# A nanobody against a Nitrosopumilales COQ10 START domain protein

The target is a coenzyme Q-binding protein COQ10 START domain-containing protein from Nitrosopumilales, and the binder is a 112-residue nanobody.

Target sequence: MPKFSLERIIDAKRESVYNIFSDFENFPKLFPQHFPSIRVRSVRNNISVVEEYLRLGDKEFLIMAKHVSNSPTSHDVFVIGGDAKGSIFKEKFLELEKGTKVMVEVDFKIKGKLKISSLFGKNTYEQDYGKILDDFVKNAEN

Starting nanobody: EVQLVESGGGLVQAGGSLRLSCVASGIIDGFDFNAWYRQPPGNERDWVATIFDDDTDYADSVKGRFTVSRDNAKNTLYLQMNSLEPEDTATYYCWDWDAAIWGQGTLVTVSS

The site spans target strands carrying R39, R41, E51, Y53, L62, I63, M64, I80 and G81, and loops carrying G82, D83, K85 and K111. Residues are numbered sequentially along each chain, not by an antibody scheme.

Every structure and every shift in binding here is computed, and none is measured. Each variant is built on the best design so far, the incumbent, and compared with it.

## Facing target M64 and R41

What happens when the binder takes F33Y in CDR1 with T50L and D57A in CDR2? Computed binding goes down. In the starting design, binder F33 rests against target M64, T50 lies against target R41, and D57 grazes the same arginine. The variant cannot be placed reliably, so its new contacts are unknown and no single change can be blamed.

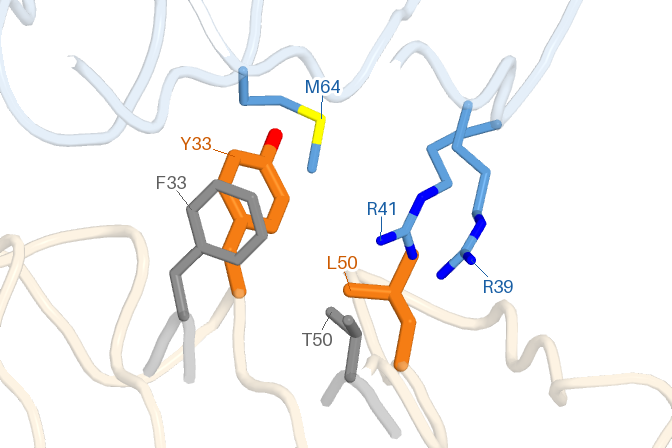
F33Y and T50L near target R39, R41 and M64, with old side chains gray, new ones orange and target residues blue. Dashes in these pictures mark polar contacts in a single prediction; a bond that most other predictions lack is treated as absent in the text.

How do F33M, T50R and the CDR3 change A100V fare together? The variant is predicted to bind more weakly, and its position on the target is uncertain. It replaces the ring against target M64, puts a positive charge where T50 meets target R41, and enlarges the alanine beside target G82. Repulsion and crowding are plausible causes, but these changes cannot separate them.

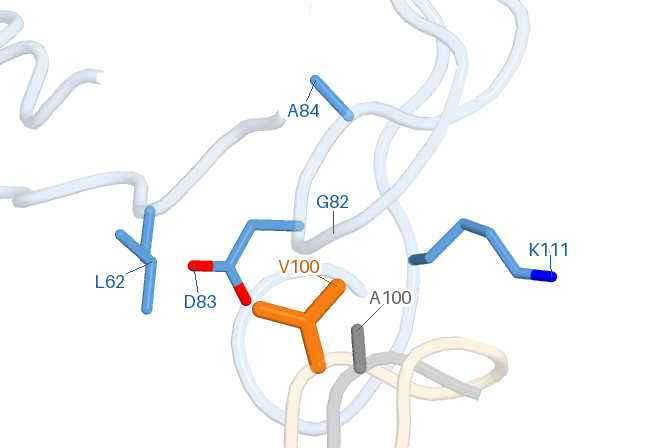
A100V laid onto the earlier design's pose, near target L62, G82, D83, A84 and K111.

## CDR3 and the hydrophobic patch

What does D98G do in CDR3? It is predicted to be harmful. Binder D98 forms a salt bridge with target K85, and its backbone hydrogen-bonds to target K111. Glycine removes the charge and makes the loop more flexible, either of which could explain why no dependable complex emerges.

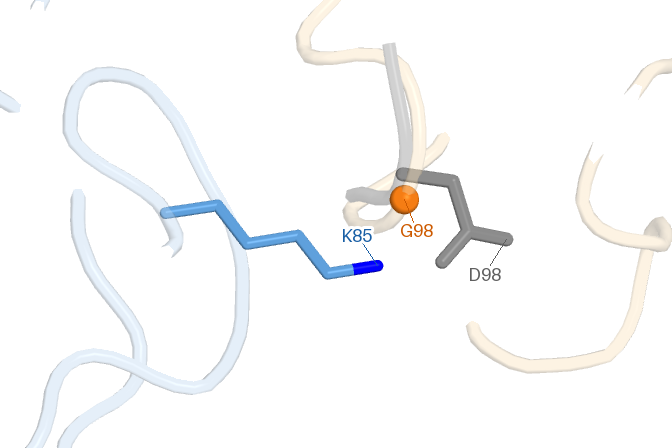
D98G beside target K85.

What about F33V with W95N in CDR3? Predicted affinity is lower. Binder F33 and W95 cover target M64 and L62, respectively. Both replacements are smaller and asparagine is polar, so less nonpolar surface is probably buried, though the variant's placement is too uncertain to show it. The starting design remains the incumbent.

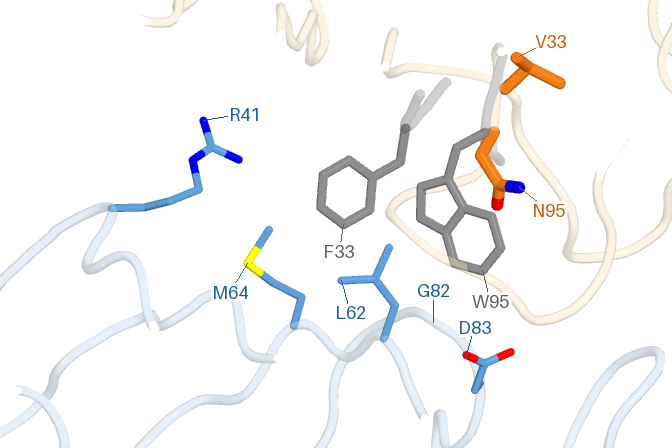
W95N and F33V laid onto the earlier design's pose, near target R41, L62, M64, G82 and D83.

## CDR2 and the target's arginines

How does T56I in CDR2 affect binding? Computed binding goes up, and the variant becomes the incumbent. Neither threonine nor isoleucine makes a lasting contact with the target here, so the contacts do not explain the gain.

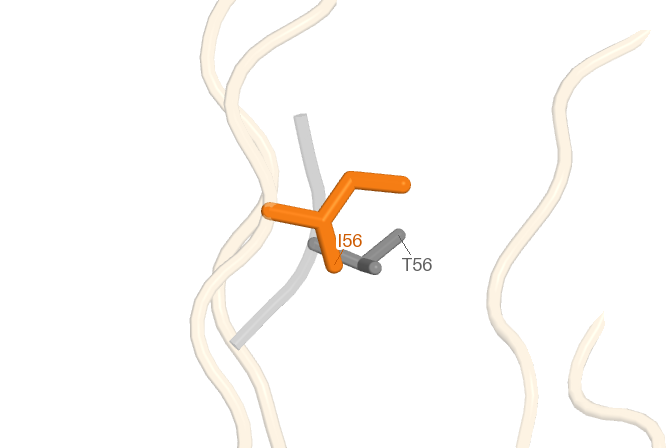
T56I, with no target residue close enough to be drawn.

What follows from T50D, D55S and A100S together? The variant is predicted to bind more tightly, and all three changes carry forward. Binder T50 only brushes target R41 in the incumbent, whereas D50 lies against it and forms salt bridges with both R39 and R41. A carboxylate is a natural partner for these positive charges. Binder S55 gains a backbone hydrogen bond to R41, where D55 has no stable contact.

In CDR3, binder S100 keeps alanine's contact with target G82 and adds hydrogen bonds to target K111 and to both the side chain and backbone of D83. Binder Y37 also settles against target E51, and F52 against target I80, while D98 loses its backbone bond to K111. The credit belongs to the three changes as a set.

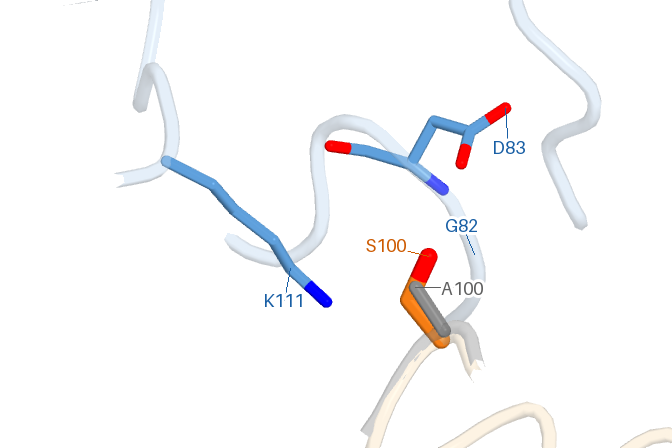
A100S among target G82, D83 and K111.

Does S55T make a difference? It is predicted to be harmless, with no clear gain. Threonine keeps the backbone hydrogen bond to target R41 and adds a side-chain one, while binder Y37 loses its packing against target E51. An extra bond need not improve a design, and serine stays.

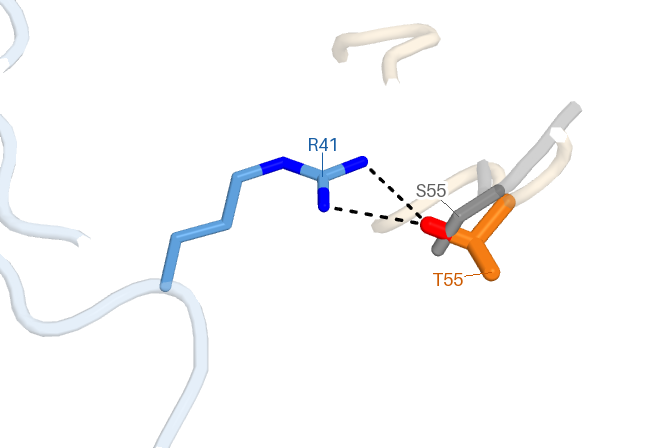
S55T beside target R41.

## CDR3 and the neighboring loops

What is the effect of D57R, A99S and S100N? Predicted affinity is far lower, and the model finds no convincing placement. In the incumbent, binder D57 lightly touches target R39 and R41, the backbone of A99 bonds to target K111, and S100 nestles against target G82 while bonding to D83 and K111. Arginine may be repelled by the target's arginines, and asparagine may be too large for serine's place, but neither is tested alone.

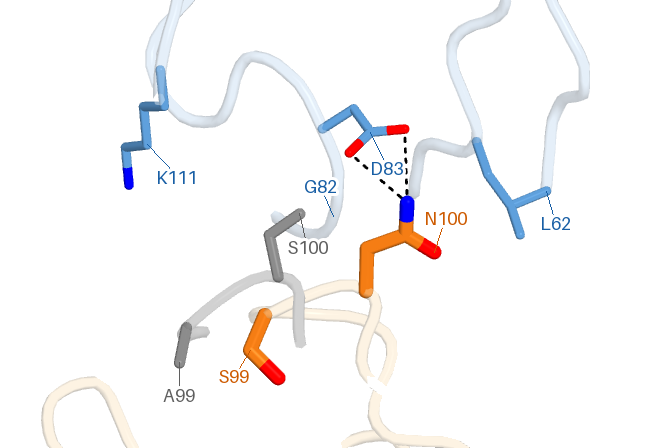
S100N and A99S near target L62, G82, D83 and K111.

How does the binder respond to I51F, S55M and D98W? Computed binding goes down sharply. Binder I51 skims target R41, the backbone of S55 bonds to it, and D98 pairs with target K85. Tryptophan cannot make that salt bridge, which fits the D98G result. The added bulk in CDR2 may contribute too, as the new arrangement is unresolved.

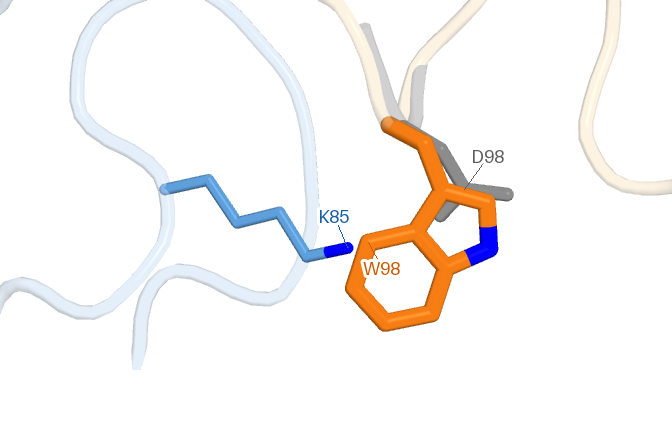
D98W laid onto the earlier design's pose, beside target K85.

What does W97S do in CDR3? It is predicted to be very harmful. Binder W97 has the broadest set of contacts at the interface, touching target E51, L62, I63, M64, G81 and G82, with a backbone-to-backbone hydrogen bond to G82. Serine cannot fill that space, and the loss of a reliable complex suggests that the indole anchors the binder.

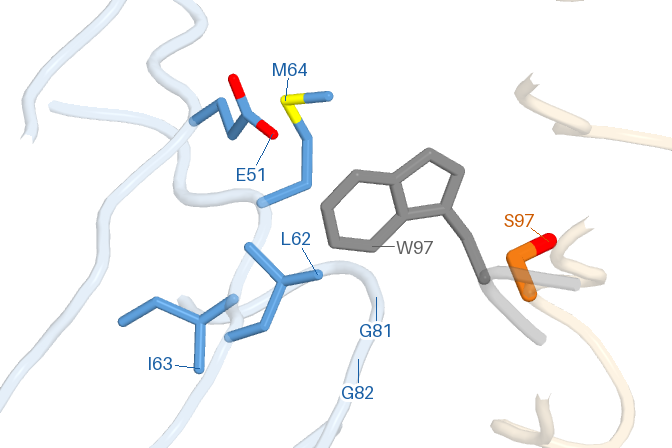
W97S laid onto the earlier design's pose, among target E51, L62, I63, M64, G81 and G82.

And F33W in CDR1? The variant is predicted to bind much more weakly. Binder F33 now lies against both target M64 and I80. Tryptophan is also aromatic, but its larger ring system may not fit there. With no trustworthy placement, that remains an inference.

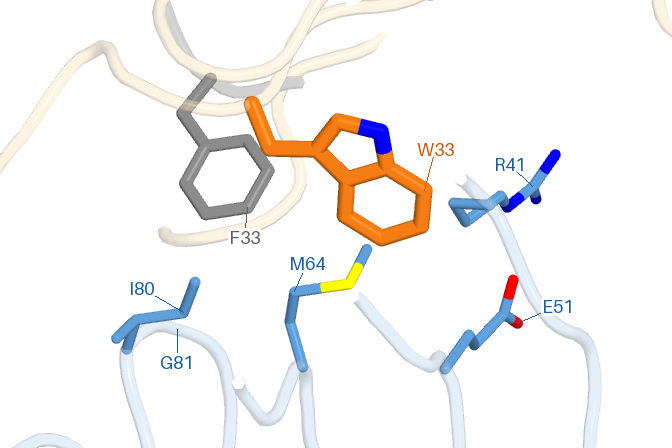
F33W near target R41, E51, M64, I80 and G81.

What happens when S55T is paired with S100T? Predicted affinity is much lower, and the binder has no settled position. S55T, beside target R41, is neutral alone on this same incumbent, which points to S100T. Threonine keeps the hydroxyl that binder S100 offers target D83 and K111, but its extra methyl probably crowds the loop at target G82.

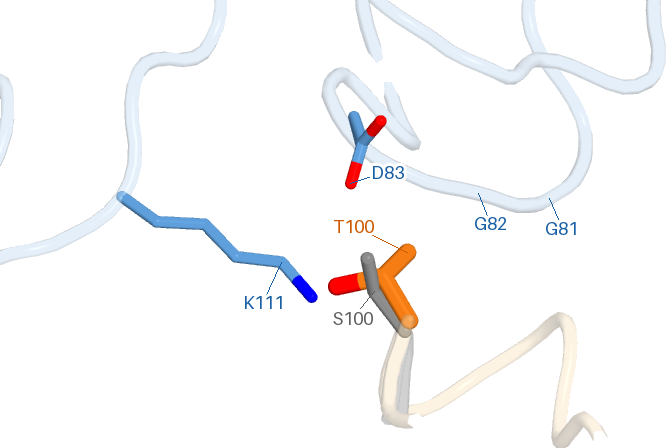
S100T laid onto the earlier design's pose, near target G81, G82, D83 and K111.

## Across the three binding loops

How does D57Q fare in CDR2? It is predicted to be helpful and joins the incumbent. Binder D57 only grazes target R39 and R41, whereas Q57 lies along R41 and hydrogen-bonds to its backbone. Binder D98 also regains its backbone bond to target K111. Glutamine's reach and amide group seem more useful here than a poorly engaged negative charge.

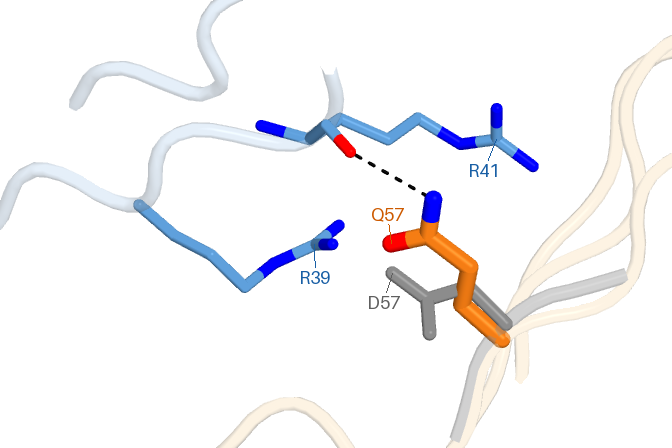
D57Q beside target R39 and R41.

What does F33I do? Computed binding goes down steeply. Binder F33 touches target M64, but isoleucine holds no steady contact with the target. Binder F52 picks up target V49, and D98 loses its backbone bond to target K111. Hydrophobicity alone appears insufficient: together with F33W, this suggests that the position needs phenylalanine's size and shape.

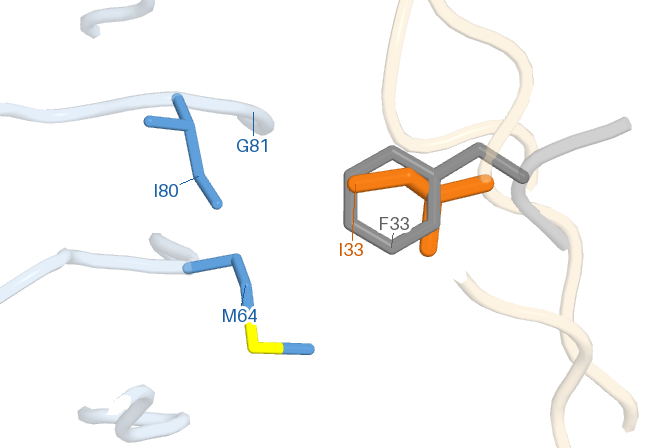
F33I near target M64, I80 and G81.

What comes of W97M with S100E? The variant is predicted to bind far more weakly and cannot be placed with any certainty. Methionine lacks the broad, flat surface that binder W97 spreads between target E51 and G82. Glutamate brings bulk and negative charge where binder S100 bonds to target D83. Either change could account for the loss.

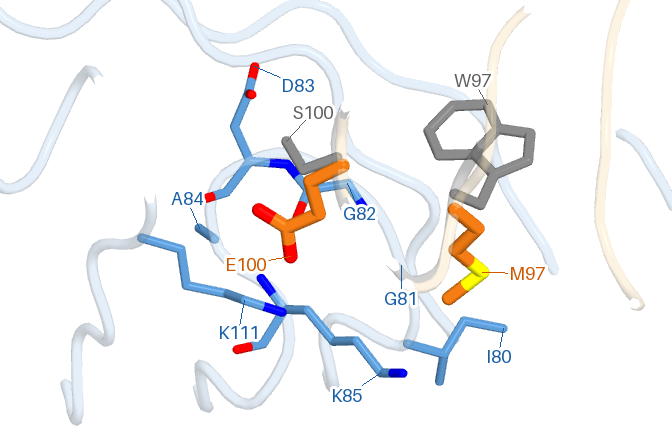
W97M and S100E laid onto the earlier design's pose, near target I80, G81, G82, D83, A84, K85 and K111.

How do N34M in CDR1 and A99D in CDR3 affect the design? Predicted affinity is higher, and both are kept. Neither position holds a steady target contact before or after, so the contacts offer no explanation, and the two changes cannot be credited separately.

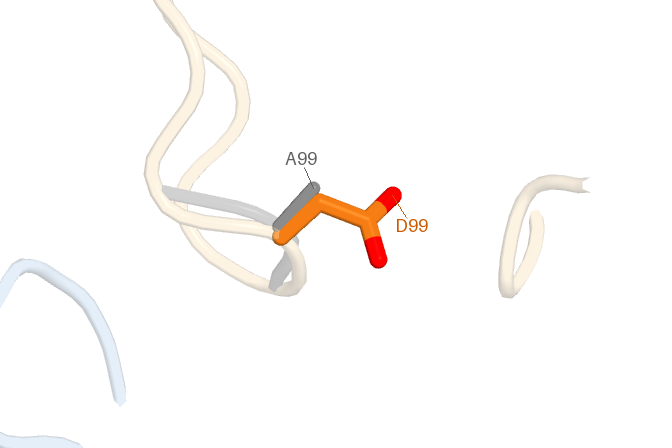
A99D, with no target residue close enough to be drawn.

## What this target wants from a binder

The best design overall carries N34M, T50D, D55S, T56I, D57Q, A99D and A100S. It is predicted to bind far more tightly than the start, with a confidently modelled interface.

Final nanobody: EVQLVESGGGLVQAGGSLRLSCVASGIIDGFDFMAWYRQPPGNERDWVADIFDDSIQYADSVKGRFTVSRDNAKNTLYLQMNSLEPEDTATYYCWDWDDSIWGQGTLVTVSS

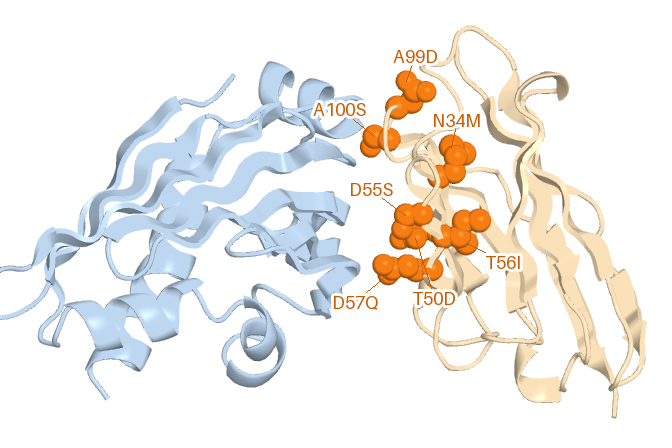
The final complex, with the target pale blue, the binder pale orange and side chains that differ from the start as orange spheres.

The predictions favor an aromatic center. Binder W97 spans the patch from target E51 to G82, F33 covers target M64 and I80, and W95 and framework residues Y37 and W102 gather around target L62. Y37 also hydrogen-bonds to target E51.

Around that center, they favor acidic and polar partners for the target's charges. Binder D50 pairs with target R39 and R41, and D98 with target K85. Binder S55, or equally threonine, and Q57 hydrogen-bond to R41, while W47 and F52 lie against R39 and R41, respectively. A small serine at binder position 100 fits beside target G82 and bonds to D83. Binder I56 and the M34 and D99 pair are favored for reasons the contacts do not reveal.

The predictions argue against shrinking W97, replacing F33 with tryptophan or isoleucine, and removing the carboxylate of D98. Less firmly, since the evidence comes from combined changes, they discourage replacing W95, going larger than serine at position 100, and placing arginine at position 50 or 57, opposite the target's own arginines.